# Reshaping a minibinder against a four-helix bundle

Our target is a four-helix bundle protein from Chitinophagaceae, or possibly one domain of it. The site is a helical face with a hydrophobic middle, a rim rich in lysine and arginine, and an N-terminal loop alongside.

Here is the target: MENKYVDLEQRTERFSLAIRDFCVKIKKDTINLEYIKQVVRSAGSVGANYIEANDGLGNKDKKMKIRISKKEAKESAYWLRHVLVYEKVDLEKIKLELISEAQQLVLIFAAILRKLDD

And here is our 83-residue starting binder: GWSQAQVDRITERMLAVLIKHGLAKDVARSRRVLKEAVREVNEGKKKGVSDPALIMVLVTHLVKNGFEHYEEAFEEAAAVMDQ

Predicted structure:
């Protein structure tokens, strides 16, 4: 059973690691290598910026870092849509789950930013 | 945590937000889903869960139950929690 109250820093880290594990399983052709490079970077940036946002910053700087986390989550979904899984059903399912997780993170960060705006 | 009266008011305000944005295709179902989401948030509040985690619970519950990924609607729904 998943802990519905898991810390958001932990959830973003799990996302980045799930992207890593997915990328380990997919075919490493010249085209996919470019998409893998992009999505590994963007997925890691989601959590890295969110951790920084929680590191004692003033409200303006905190919001800026969370905006970056949101942008990187959007970008992760974008790059995931480009990765080729060559019709492998299990990999396609994982890819769609990761896209959904990236989209959920976007919504979560958008809502957090709204509450920080007053 | 919120009282039952507060839970009911928050649920109806969130429902109004979803109706405003066209996300509540079936109002009765949308109300039931929202009431359950608000109750889950309230359970977290009683346990001292942080605001970001409570927002996460709300968003995750709505997405899991098929609500469209419309940022503005989710932003407004989360803002209702501040009363």
């Amino acid at each position: 059973m998943e802990n519905k109250y898991v810390d958001l820093e932990q959830r973003t880290e799990r996302f980045s690691l799930a992207i890593r594990d997915f990328c380990v399983k997919i075919k490493k052709d010249t085209i996919n290598l470019e998409y893998i490079k992009q999505v590994v970077r963007s997925a890691g940036s989601v959590g890295a910026n969110y951790i920084e946002a929680n590191d004692g910053l003033g409200n303006k700087d905190k919001k800026m870092k969370i905006r970056i986390s949101k942008k990187e989550a959007k970008e992760s979904a974008y790059w995931l849509r480009h990765v080729l899984v060559y019709e492998k059903v299990d990999l396609e399912k994982i890819k769609l789950e990761l896209i959904s997780e990236a989209q959920q993170l976007v919504l979560i960060f958008a809502a957090i930013l709204r509450k920080l705006d007053d | 945590g919120w009282s039952q009266a507060q839970v009911d008011r928050i649920t109806e305000r969130m429902l109004a937000v979803l109706i405003k944005h066209g996300l509540a295709k079936d109002v009765a179902r949308s109300r039931r889903v929202l009431k359950e989401a608000v109750r889950e948030v309230n359970e977290g509040k009683k346990k001292g869960v942080s605001d970001p985690a409570l927002i996460m619970v709300l968003v995750t519950h709505l997405v899991k139950n098929g609500f469209e990924h419309y940022e503005e609607a989710f932003e407004e729904a989360a803002a209702v929690m501040d009363q």

Every structure and every change in binding we discuss is a computational prediction, not an observation.

At the start, the binder's helices 3 and 4 cover target Leu107, Ile108 and Ala111. Acidic side chains on helix 4 reach the positive rim, while helix 2 meets target Lys4 and Tyr5. We compare each mutant with the reference, meaning the best design so far.

## E40V + E76Y + A79E

E40V + E76Y + A79E scores far below the starting design. On helix 2, Val40 keeps a backbone hydrogen bond to target Tyr5 but loses the salt bridge to Lys4. On helix 4, Tyr76 finds no lasting partner, and Glu79 pairs with target Arg114 while sitting near the negative Asp118. Repulsion there may contribute, but we cannot separate the three mutations.

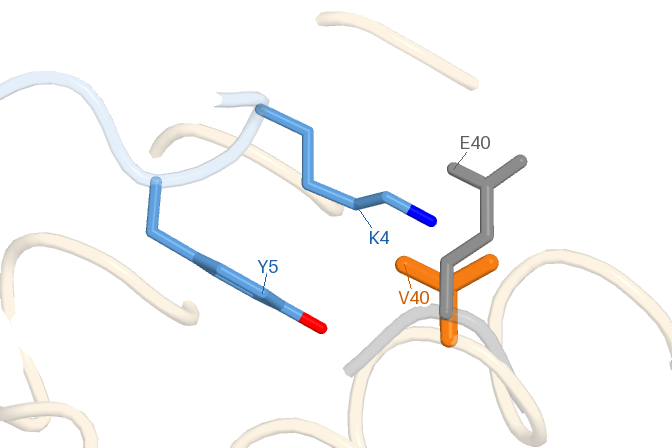
E40V beside target Lys4 and Tyr5, with the old side chain in gray, the new one in orange and target residues in blue. These views use one predicted model apiece and draw its polar contacts as dashes; the discussion ignores those that don't recur across predictions.

## V63A + F74E

V63A + F74E is expected to reduce affinity sharply. Binder position 63 still touches target Gln104, and position 74 still lies against target Leu107, now reaching Ala110 too. But a carboxylate has replaced an aromatic ring on a hydrophobic surface, and burying that charge is plausibly expensive.

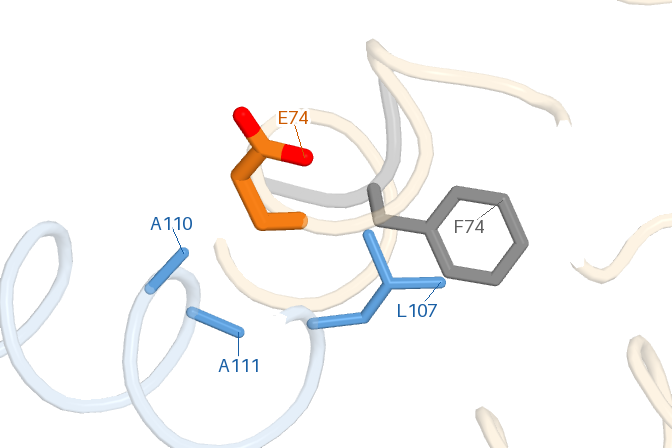
F74E with target Leu107, Ala110 and Ala111.

## E43V + D82T

By the score, E43V + D82T is inferior to the reference. Binder position 43 only grazes target Tyr5 either way. On helix 4, Thr82 rests against target Lys115 but cannot form the aspartate's salt bridge. Binder Asp51 picks up that lysine, apparently without making up the difference.

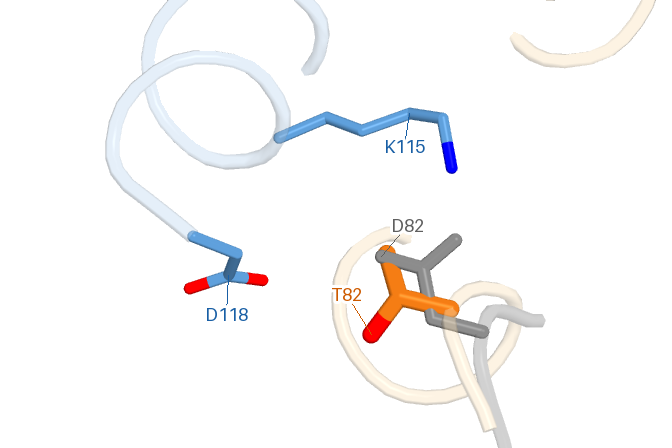
D82T near target Lys115 and Asp118.

## V59M + F74Y

V59M + F74Y is predicted to weaken binding greatly. Both original side chains sit on target Leu107, and both replacements are larger, so crowding is possible. The mutant cannot be placed reliably on the target, however, so we have no new contacts to inspect.

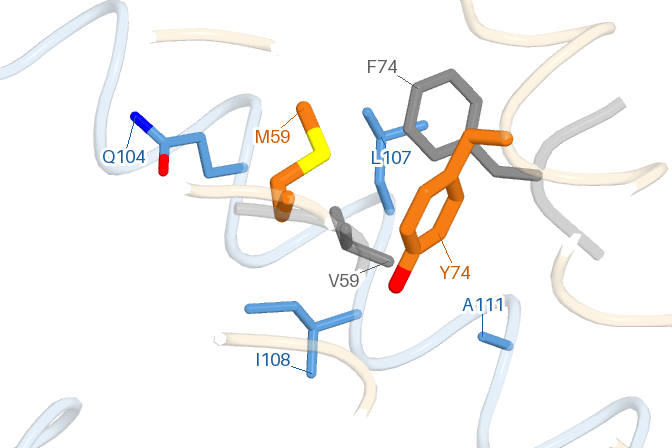
V59M + F74Y with target Gln104, Leu107, Ile108 and Ala111.

## E75R

The charge reversal E75R scores below the reference. This helix 4 position stays against target Arg114, but leaves Ala110 and brings a positive charge near target Lys70. Neighbouring binder Glu71 also loses its hydrophobic contacts. The likely lesson is that this positive rim disfavors another positive charge.

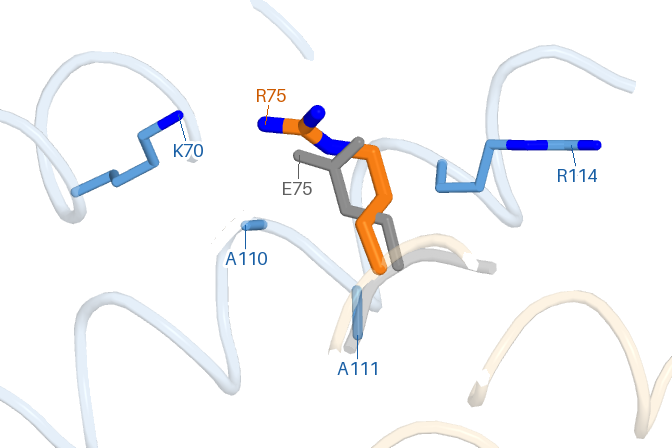
E75R among target Lys70, Ala110, Ala111 and Arg114.

## F74R + A79S

With F74R + A79S, we expect a large loss of affinity. Binder Arg74 remains on target Leu107, while binder Ser79 lets go of target Arg114. Both charges have now fared badly at position 74, which suggests it needs a hydrophobic side chain, although each came with a second mutation.

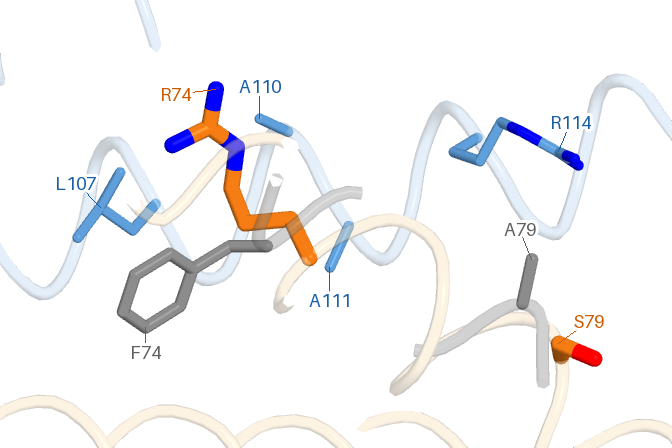
F74R + A79S with target Leu107, Ala110, Ala111 and Arg114.

## P52D

P52D scores above the reference. Near the start of helix 3, proline only brushes target Tyr50 and Ile112. Aspartate hydrogen-bonds to that tyrosine, settles against the isoleucine and forms a salt bridge with target Lys62. Next door, binder Asp51 engages target Lys115. These added contacts may explain the gain, and we carry P52D forward.

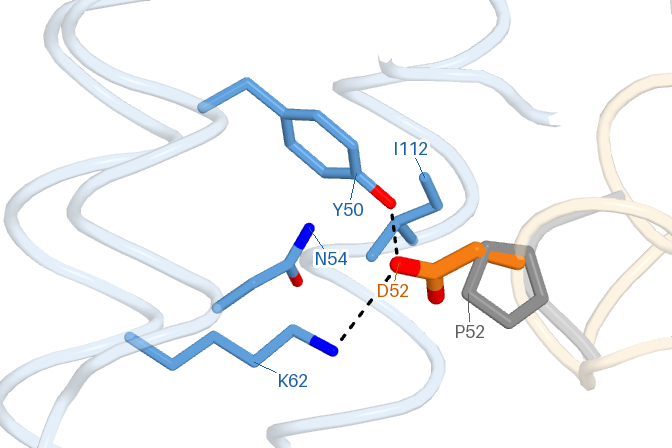
P52D with target Tyr50, Asn54, Lys62 and Ile112.

## D51E + A53N

D51E + A53N is predicted to strengthen binding. Binder Glu51 preserves the salt bridge to target Lys115. Binder Asn53, where alanine had no regular partner, now meets target Asp7 and hydrogen-bonds to the backbone of Leu8. That is the visible novelty, though either mutation could contribute. Both join the reference.

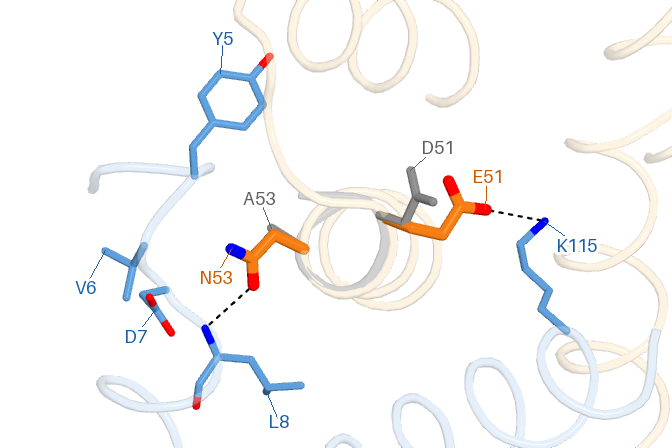
D51E + A53N with target Asp7, Leu8 and Lys115.

## D52P + E76D

D52P + E76D scores about level with the reference. Restoring the proline removes the links to target Tyr50 and Lys62, while Asp76 on helix 4 gains a salt bridge to target Arg114. The effects may cancel, or binder Asp52 may matter less beside its new neighbours. We keep the reference.

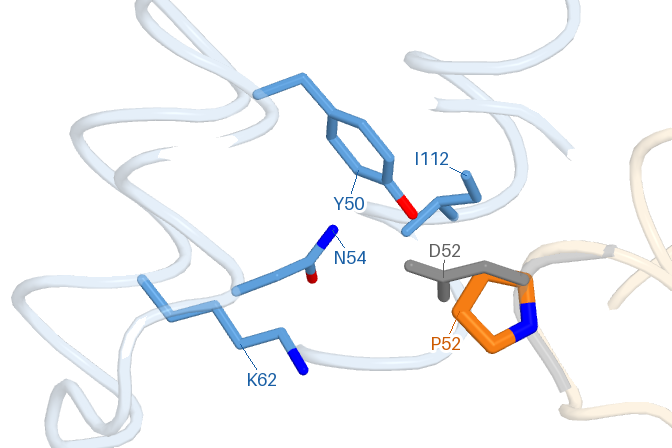
D52P with target Tyr50, Asn54, Lys62 and Ile112.

## M56S + H69L + A77L

M56S + H69L + A77L is superior by the score. On helix 3, Ser56 trades methionine's broad packing for a hydrogen bond to target Arg11. In the following loop, Leu69 gives up target Gln103 but stays on Leu107, a good chemical match. Binder Leu77 makes no sustained contact.

Meanwhile binder Ile55, Val59 and Phe74 gain contacts with target Ile108, Gln104 and Ala111, respectively, and the bridge to target Lys62 disappears. Perhaps the central surfaces fit more closely, but no single mutation can take the credit. All three go forward.

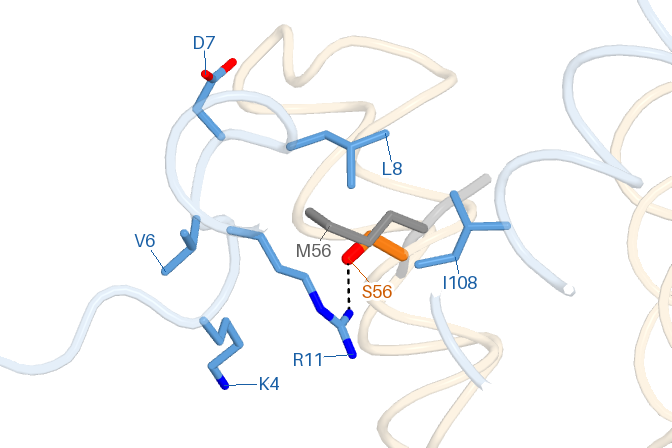
M56S with target Asp7, Leu8, Arg11 and Ile108.

## S56E + T60Q + A79E

S56E + T60Q + A79E is expected to reduce affinity. Binder Glu56 forms a salt bridge with target Arg11, but binder Gln60 loses threonine's hydrogen bond to it. On helix 4, Glu79 again pairs with target Arg114 close to Asp118. So new salt bridges do not guarantee a better prediction.

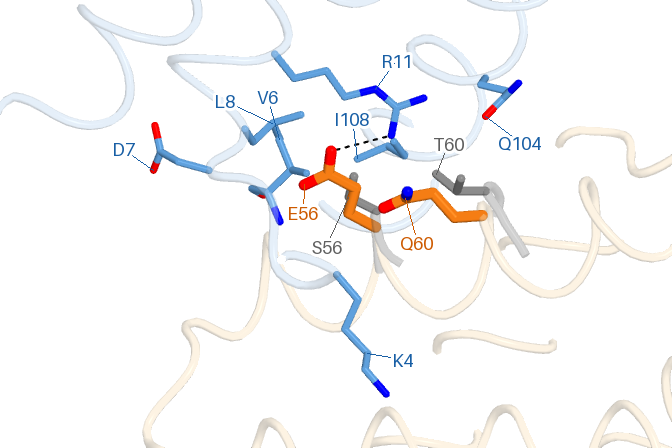
S56E + T60Q near target Val6, Arg11, Gln104 and Ile108.

## E40L + E68D + L77I

Predicted binding hardly moves with E40L + E68D + L77I. Binder Leu40 loses the salt bridge to target Lys4, yet still leans on it and keeps the backbone bond to Tyr5. Binder positions 68 and 77 remain off the interface. That salt bridge looks dispensable, and the reference stands.

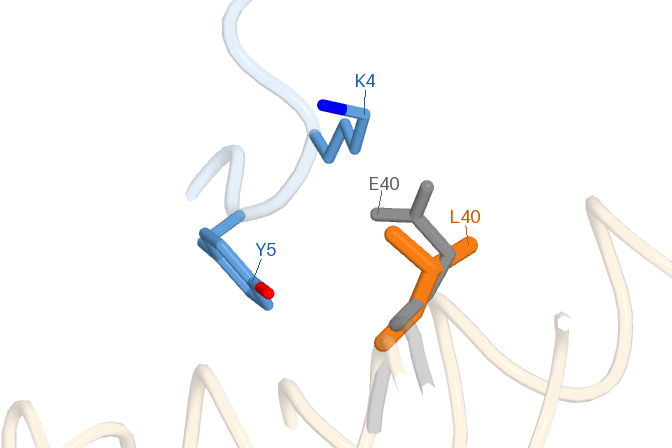
E40L beside target Lys4 and Tyr5.

## Y70M + E71N + E75D

Y70M + E71N + E75D is far inferior by the score. Binder position 70 only skims target Leu107, before and after. On helix 4, neutral Asn71 loses the salt bridges to target Lys70 and Lys74. The shorter binder Asp75 loses target Ala110 and a backbone hydrogen bond to Arg114. Together, these losses suggest that charge and reach matter along this rim.

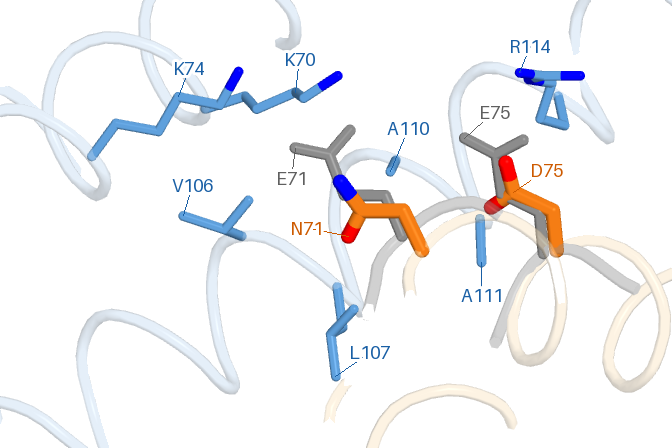
E71N + E75D with target Lys70, Lys74, Ala110 and Arg114.

## N53D + V59A

N53D + V59A leaves expected affinity essentially unchanged. Binder Asp53 reproduces asparagine's contacts with target Asp7 and Leu8. In the middle of helix 3, Ala59 keeps target Ile108 but no longer reaches Gln104 or Leu107. A new salt bridge from binder Glu75 to target Arg114 may compensate. Neither mutation is kept.

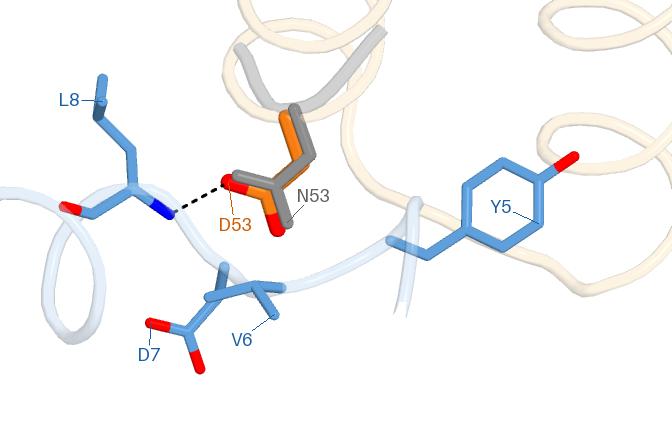
N53D alongside target Tyr5, Val6, Asp7 and Leu8.

## A79Q

A79Q scores on a par with the reference. On helix 4, glutamine lies against target Arg114, which alanine scarcely reaches, and hydrogen-bonds to target Asp118. These contacts bring no evident gain, perhaps because water serves such polar groups equally well. Alanine stays.

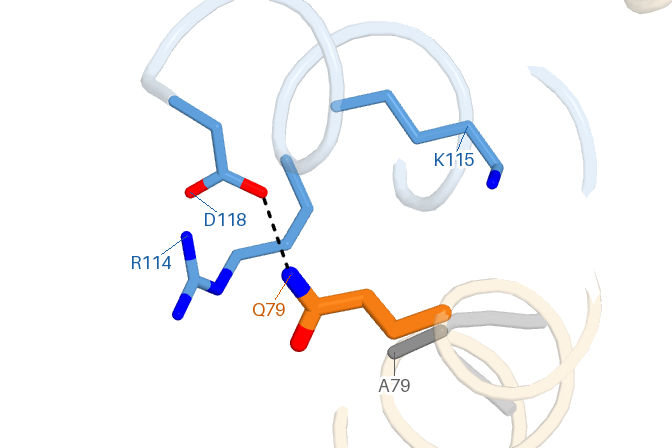
A79Q with target Arg114, Lys115 and Asp118.

## T60D + V63Y + E71A

For T60D + V63Y + E71A, the prediction is much weaker binding. On helix 3, Asp60 loses the hydrogen bond to target Arg11, and bulky Tyr63 spreads onto target Leu107, which binder Val59 vacates. Binder Ala71 cannot pair with target Lys70 or Lys74. Any of these could hurt, but removing Glu71 again accompanies a large drop.

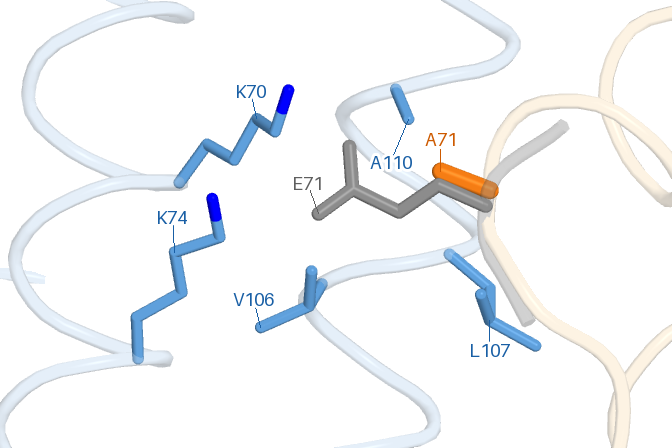
E71A with target Lys70, Lys74, Leu107 and Ala110.

## E40L + E51D + V59A

E40L + E51D + V59A is comparable to the reference by the score. Binder Asp51 holds target Lys115 as glutamate does. Binder Leu40 and Ala59 shed the same contacts as before, and binder Glu75 again pairs with target Arg114. The mutations appear tolerated, but are not adopted.

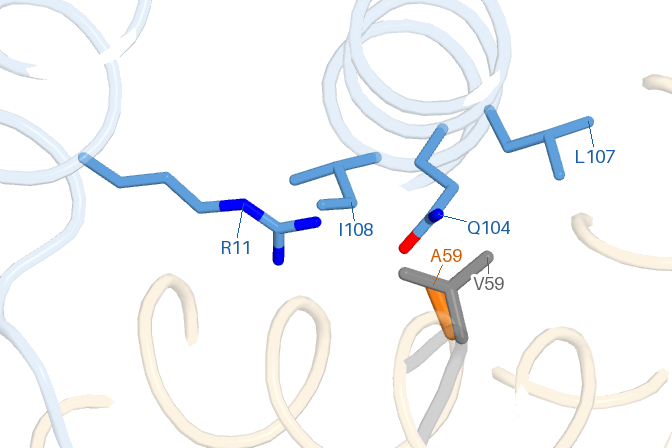
V59A with target Arg11, Gln104, Leu107 and Ile108.

## E51L + N53V

E51L + N53V is predicted to bind about as well as the reference. Binder Leu51 touches target Lys115 without a salt bridge, and binder Val53 exchanges its hydrogen bond for packing along target Tyr5, Val6 and Asp7. Binder Ser56 also loses its bond to target Arg11. Nonpolar contact may substitute for polar bonds here. The reference is unchanged.

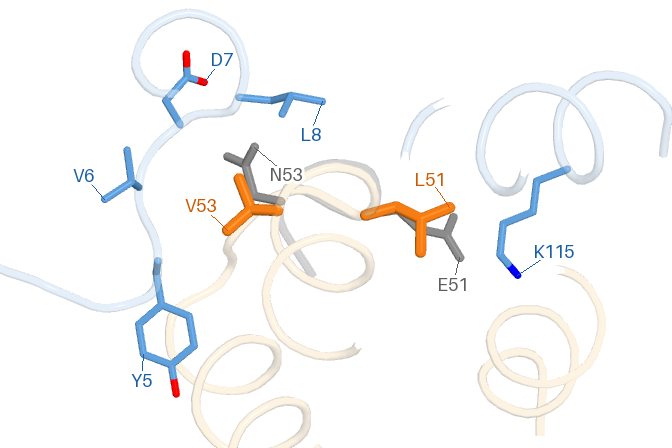
E51L + N53V with target Tyr5, Val6, Asp7 and Lys115.

## E40R

E40R scores much the same as the reference. Binder Arg40 loses contact with target Lys4 but retains the backbone hydrogen bond to Tyr5. Since even an isolated charge reversal is tolerated, the charge here probably contributes little. Glutamate remains.

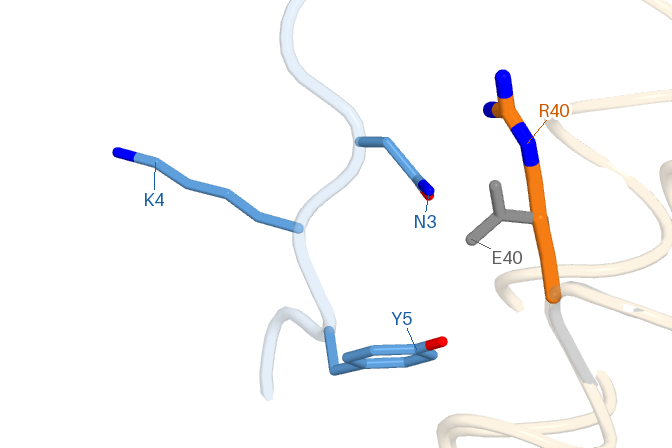
E40R beside target Asn3, Lys4 and Tyr5.

## D51E + P52D + A53N + M56S + H69L + A77L

Our best design carries these six mutations and scores far above the start, with a confidently predicted interface.

Here is its sequence: GWSQAQVDRITERMLAVLIKHGLAKDVARSRRVLKEAVREVNEGKKKGVSEDNLISVLVTHLVKNGFELYEEAFEELAAVMDQ

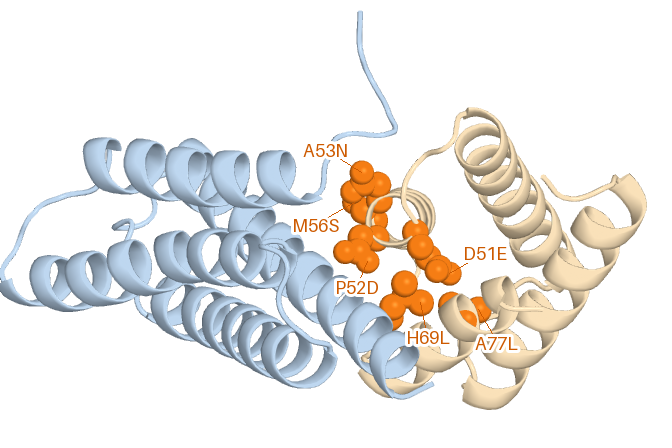
The final complex, with the target in pale blue, the binder in pale orange and side chains that differ from the start as orange spheres.

So what does this target want? The predictions favor a hydrophobic centre, with binder Ile55, Val59, Leu69 and Phe74 covering target Leu107, Ile108 and Ala111. Position 59 can shrink to alanine, but every mutant that replaces Phe74 scores far lower, always with another mutation present.

Around that centre, they favor acidic side chains facing the positive rim: binder Glu71 at target Lys70 and Lys74, Glu75 at target Arg114, and Asp82 at target Lys115. On helix 3, they favor Asp52 toward target Tyr50, the only gain traced to a single mutation, and the small hydroxyl-bearing Ser56 and Thr60 toward target Arg11. Binder positions 40, 51 and 53 accept varied chemistry.

They argue against a positive charge at binder position 75. Less directly, since the evidence comes from combined mutations, they also argue against a charge at 74, enlarging 59 and 74 together, removing the acid at 71, and placing glutamate at 79 beside target Asp118.